Client: The target is a bacterial Phage-Barnase-EndoU-ColicinE5/D-RelE like nuclease 2 domain-containing protein.

Target sequence: MQTFPCPYLNGDVELTDEREAHIAQTHPDLLPEYLPQVKQTLADPDQVRRSIRMSGARIFYRWFDDVRQGKYVVVVVVSETAPAERNWIITAYVTRRLINGEMEWQKN

Starting binder: MLTERDRRILAEARRTVEASLRRYTAAEWLRALFAGAARFLAKDNSKELKAGIEIIFFNAIEREIMKGEQ

Consultant: Every structure and every change in binding here is a computed prediction, with no measurement to confirm it.

Client: The first design makes Arg31Glu and Glu62Met in the binder. Arg31, on helix 2, only grazes the target. Glu62, on helix 3, forms a salt bridge with target Arg19 and hydrogen bonds with His22 and Thr91. What happens?

Consultant: Predicted binding is far weaker, and the model cannot place the binder reliably. Methionine cannot replace a carboxylate's polar bonds, which is the likely cause, though the charge reversal at 31 may contribute. The starting design stays.

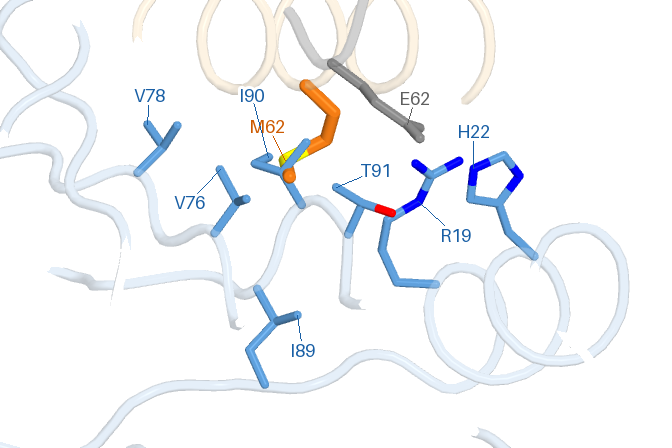
Glu62Met, laid onto the earlier pose, with the old side chain gray, the new one orange and target residues, including Arg19, His22 and Thr91, blue. The close-ups each come from a single predicted structure, whose polar contacts are dashed; the text goes by what most predictions agree on, which may be fewer bonds.

Client: What about Ala27Ser, on helix 2, where the alanine has no lasting contact with the target?

Consultant: Predicted binding is about the same. Serine finds no partner either, and binder Ile61 loses contact with target Met54 at no evident cost. Ala27 stays.

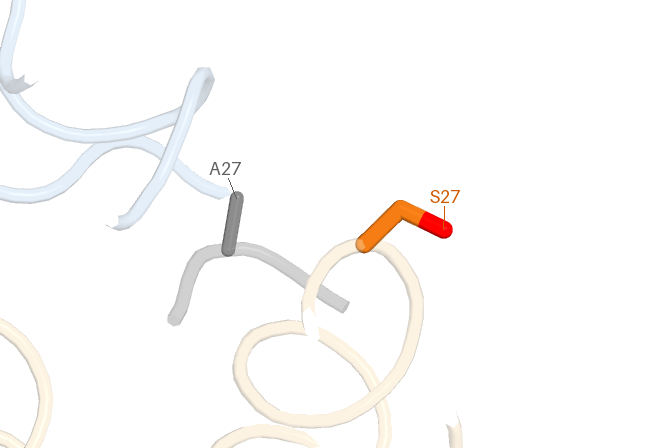
Ala27Ser, with the old binder laid onto the new pose and no target residue near enough to draw.

Client: Glu69, at the end of helix 3, rests against target Asn100. How does Glu69Ser fare?

Consultant: The calculation has no real preference, so it is not kept. Serine touches the same asparagine, suggesting that this contact needs no charge.

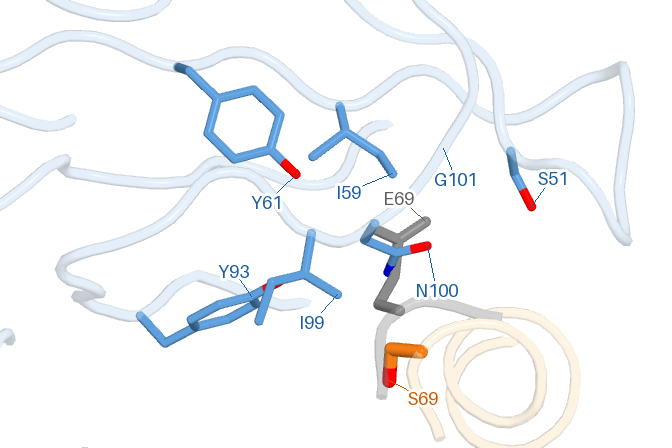
Glu69Ser near target Tyr93, Ile99 and Asn100.

Client: Its neighbor Gly68 brushes target Ile52 and Arg53. And Gly68Ala?

Consultant: It is about as likely to bind, by the model. Alanine packs against Arg53, but small contacts come and go elsewhere, perhaps cancelling out. The starting design remains the best design so far.

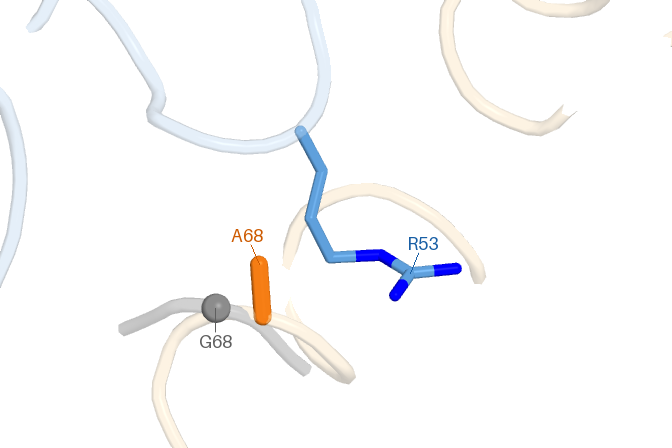
Gly68Ala beside target Arg53.

Client: Ile55, on helix 3, lies against target Glu18. What does Ile55Ser do?

Consultant: It is favored by the calculation and becomes the best design so far. Serine keeps the contact and adds a hydrogen bond to Glu18, while binder Ala26 and Ala27 reach target Val78 and Glu80. A small side chain probably suits this charged neighbor better than a bulky hydrophobic one, whether or not the hydrogen bond matters.

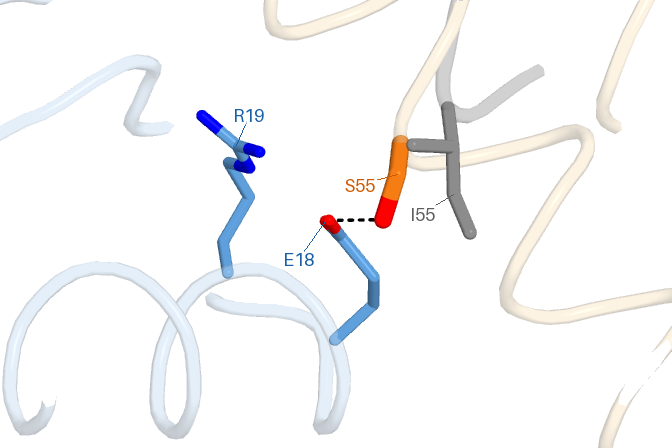
Ile55Ser with target Glu18 and Arg19.

Client: Binder Glu54 also touches target Glu18, putting two negative charges together. What comes of Glu54Tyr?

Consultant: Predicted binding hardly moves. Tyrosine spreads over target Thr16, Glu18 and Trp88, while contacts around helix 2 rearrange. Removing the like charge and adding surface is apparently not enough here, and Glu54 stays.

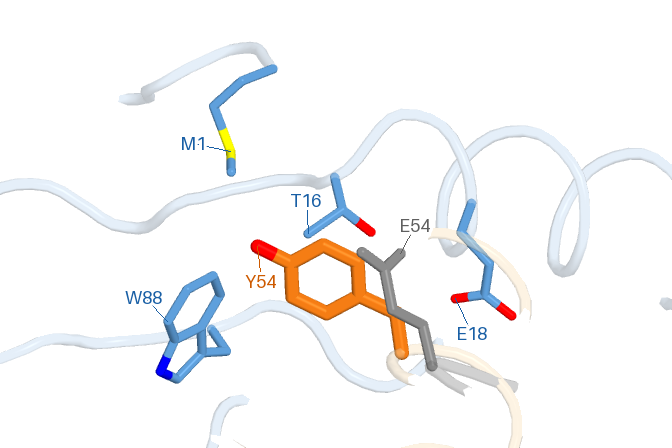
Glu54Tyr among target Thr16, Glu18 and Trp88.

Client: Next come Glu62Tyr, Glu64Gln and Ile65Met on helix 3. Glu62 bonds to target Arg19, His22 and Thr91, Glu64 forms a salt bridge with Arg53, and Ile65 sits against Met54, Ala57 and Val76.

Consultant: This is expected to be a weaker binder and is set aside. The pose shifts. Tyr62 keeps some packing but none of the polar bonds, Gln64 scarcely reaches Arg53, and Met65 retains the isoleucine's partners. Losing both salt bridges is a plausible cause, although no one mutation can be blamed.

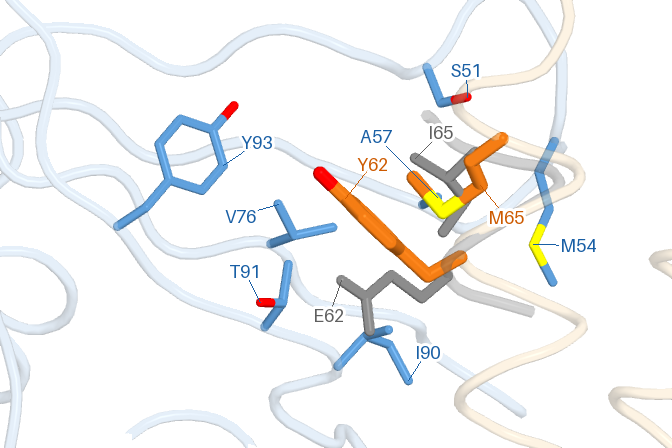
Ile65Met and Glu62Tyr with target Met54, Ala57, Val76, Ile90 and Thr91.

Client: What about Ala37Lys with Glu54His? Ala37, on helix 2, has no regular partner, and Glu54 still adjoins target Glu18.

Consultant: Predicted binding is stronger, and both are carried forward. His54 touches Glu18 without a negative charge, Lys37 grazes target Trp88, and binder Trp29 and Leu30 settle onto target Met54. Charge relief may help, but tyrosine offered that too without a gain, so the lysine or the new helix 2 packing may matter.

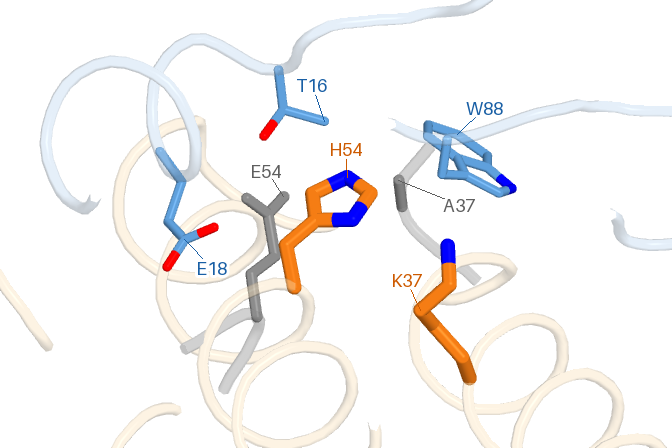
Glu54His and Ala37Lys with target Thr16, Glu18 and Trp88.

Client: Another design combines Phe40Ile, Asp44Ala and Ser55Ala. Phe40 on helix 2 and Asp44 in a loop make no persistent target contact, while Ser55 hydrogen-bonds to target Glu18.

Consultant: It is neither favored nor disfavored by the calculation, and is not kept. Ala55 still touches Glu18 without the hydrogen bond. That suggests small size is what counts at 55, unless the other mutations mask a loss.

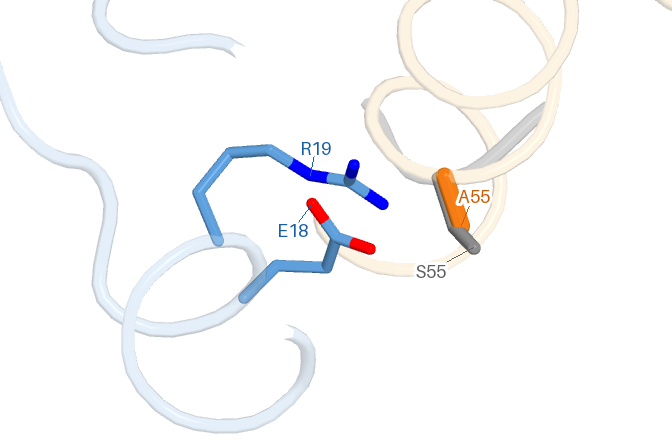
Ser55Ala with target Glu18 and Arg19.

Client: Phe34, on helix 2, packs against target Val78, Glu80 and Trp88. How does Phe34Tyr compare?

Consultant: It is less likely to bind, by the model, so Phe34 stays. Tyrosine keeps those partners, but binder Leu30 loses Val78. The added hydroxyl may be awkward to fit into this partly hydrophobic patch.

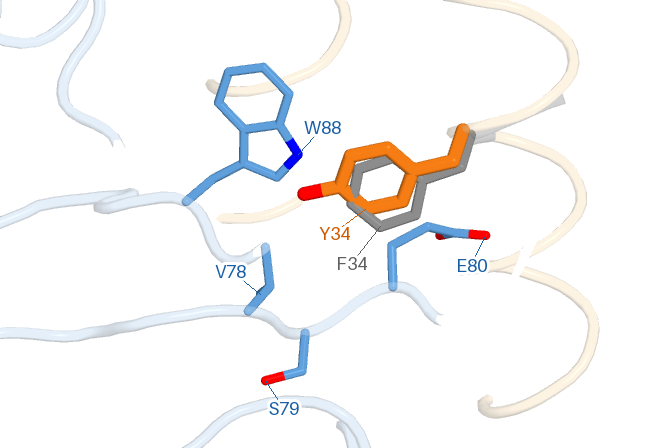
Phe34Tyr against target Val78, Glu80 and Trp88.

Client: And His54Tyr, where the histidine leans on target Glu18?

Consultant: Expected binding is much the same, and His54 stays. Tyrosine adds target Thr16 and Trp88, and binder Lys37 forms a salt bridge with target Glu80. The contacts do not explain why no gain follows.

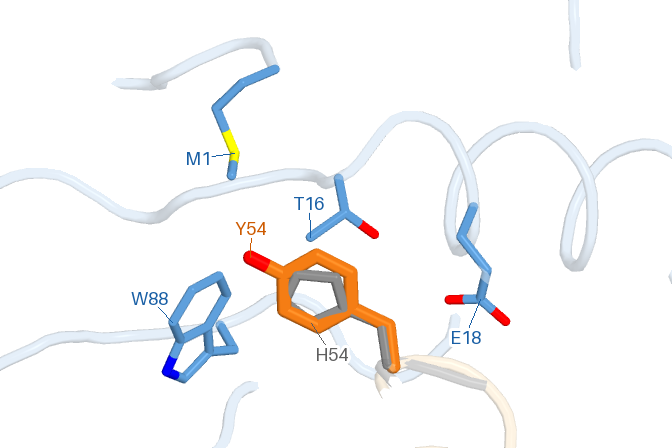
His54Tyr among target Thr16, Glu18 and Trp88.

Client: Binder Ala27 has no consistent partner in the best design so far. What does Ala27Asn change?

Consultant: Very little in predicted binding, so it is left out. Asparagine hydrogen-bonds to target Ser55, including its backbone. Such bonds may merely replace ones made with water.

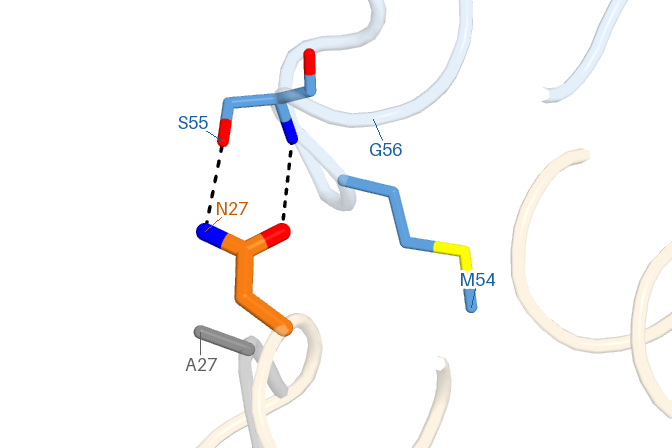
Ala27Asn near target Met54, Ser55 and Gly56.

Client: Back at Phe34, with its ring against target Val78, Glu80 and Trp88, what about Phe34Leu?

Consultant: The model rates it about equally likely to bind, and it is not adopted. Leucine holds Val78 and Glu80 but gives up Trp88, so the aromatic ring seems dispensable.

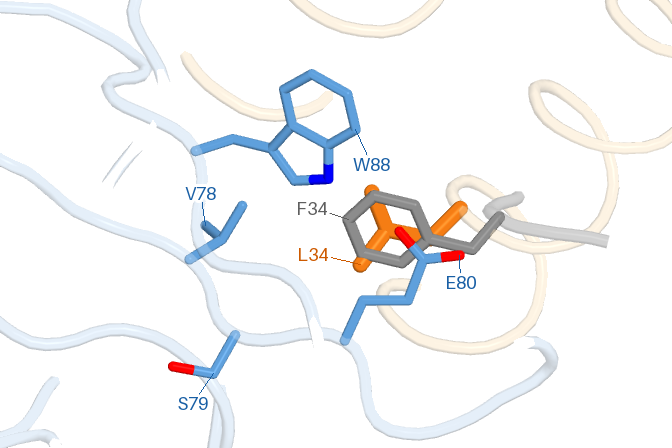
Phe34Leu with target Val78, Glu80 and Trp88.

Client: Now take Ala26Trp, Trp29Leu and Lys37Tyr. Ala26, in the loop before helix 2, skims target Arg53, Trp29 rests on Met54, and Lys37 just reaches Trp88.

Consultant: The set is disfavored by the calculation and dropped. Trp26 takes up Met54, but Leu29 and Tyr37 have no stable partners, and binder Leu30 loses target Met54, Gly56 and Val78. New hydrogen bonds elsewhere apparently fail to make up for that packing. The mutations' separate effects are unknown.

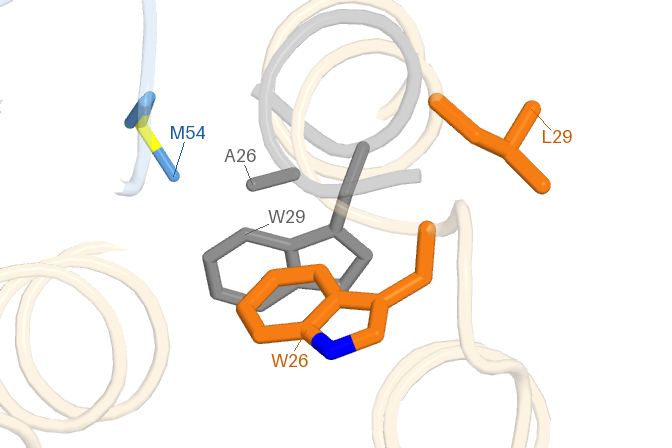
Ala26Trp and Trp29Leu by target Met54, with the old binder laid onto the new pose.

Client: What if that alanine, lightly touching target Arg53, is changed alone by Ala26Gly?

Consultant: That is expected to be a stronger binder, and it becomes the best design so far. Glycine has no lasting target contact, so contacts do not explain it. Its backbone freedom might let the loop turn more comfortably.

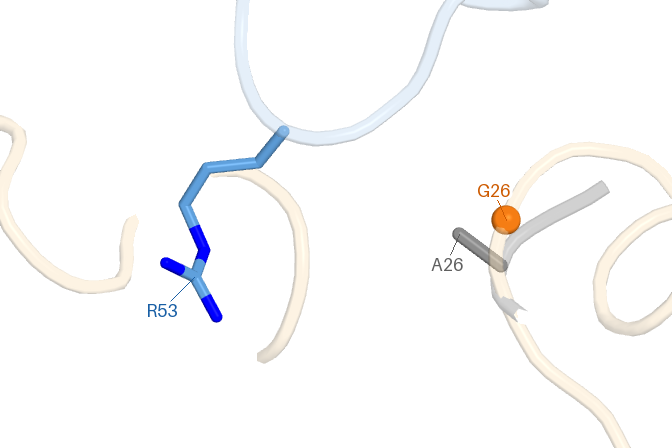
Ala26Gly near target Arg53.

Client: With Gly26 in place, binder Ala27 grazes target Ser55. How does Ala27Asn do here?

Consultant: Predicted binding is essentially unchanged. Asparagine hydrogen-bonds to target Ser55 and the backbone of Gly56, again perhaps an even trade with water. Ala27 stays.

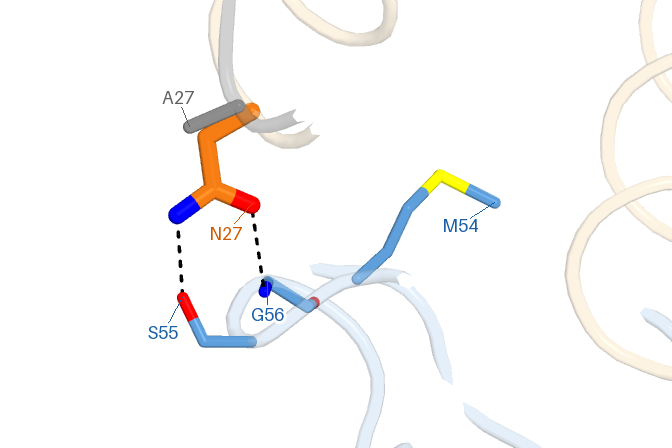
Ala27Asn beside target Met54, Ser55 and Gly56.

Client: On helix 3, Ile61 touches target Ile90, and Lys67 lies against target Arg53 despite their like charges. What about Ile61Val with Lys67Thr?

Consultant: Predicted binding is weaker, so neither is kept. Val61 still meets Ile90, but Thr67 loses touch with the target. Reduced packing from either shorter side chain could outweigh any relief of repulsion.

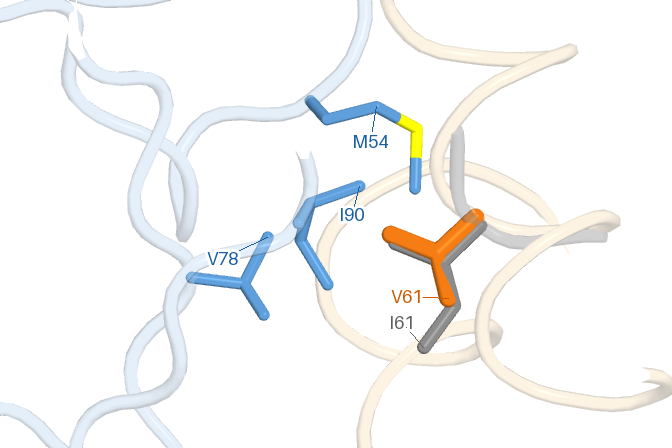
Ile61Val with target Met54, Val78 and Ile90.

Client: What about Phe34Leu, Asp44Ala and His54Tyr together? Phe34 contacts target Val78, Glu80 and Trp88, Asp44 has no steady partner, and His54 touches Glu18.

Consultant: The combination is more likely to bind, by the model, and is kept. Leu34 holds Val78 and Glu80, Tyr54 covers Thr16, Glu18 and Trp88, and Ala44 remains unengaged. Binder Lys37 gains a salt bridge with Glu80 and packs against Trp88. Each mutation appeared earlier in a design with no gain, so they may depend on one another or on Gly26.

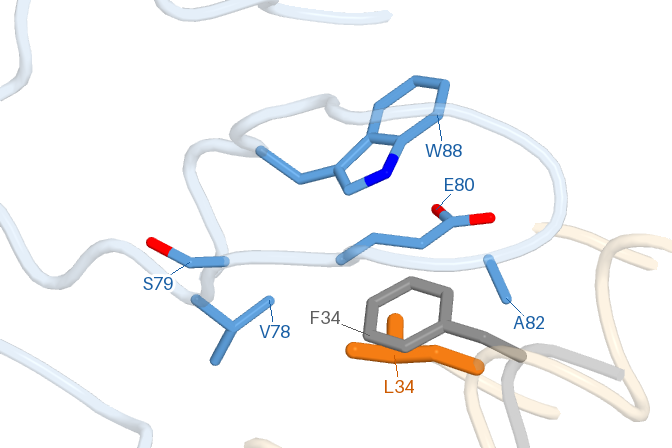
Phe34Leu with target Val78, Glu80, Ala82 and Trp88.

Client: Which design is best overall?

Consultant: That one, whose predicted binding is far stronger than the starting design's, with a confidently modelled interface. It carries Ala26Gly, Phe34Leu, Ala37Lys, Asp44Ala, Glu54Tyr and Ile55Ser.

Its sequence: MLTERDRRILAEARRTVEASLRRYTGAEWLRALLAGKARFLAKANSKELKAGIYSIFFNAIEREIMKGEQ

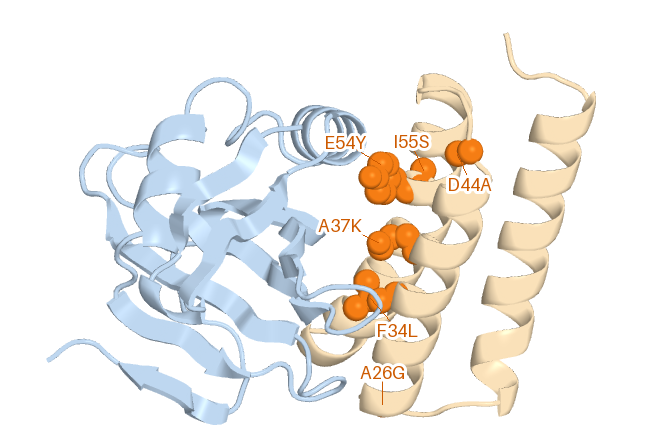
The whole final complex, with the target pale blue, the binder pale orange and side chains that differ from the start as orange spheres.

Client: So what does this target want from a binder?

Consultant: The predictions favor a helix 3 that combines polar anchors with hydrophobic packing. Binder Glu62 engages target Arg19, His22 and Thr91, and Asn59 also bonds to Arg19. Binder Phe58 and Ile61 cover target Ile90, Ile65 meets Met54, Ala57 and Val76, and Glu64 and Lys67 contact Arg53. None of these is mutated alone, so their individual importance is inferred.

Beside target Glu18, the model favors a small residue at 55 and accepts histidine or tyrosine at 54. On helix 2, it favors designs with hydrophobic Trp29 and Leu30 against target Met54, leucine or phenylalanine at 34 against Val78, and lysine at 37 near Glu80, with glycine at 26 in the preceding loop.

The predictions argue against isoleucine at 55, tyrosine at 34, and combinations that remove the carboxylate at 62, disrupt the packing of 29 and 30, or shorten 61 and 67. Extra hydrogen bonds from 27 and the small changes at 68 and 69 bring no computed gain, so an added contact does not by itself mean stronger predicted binding.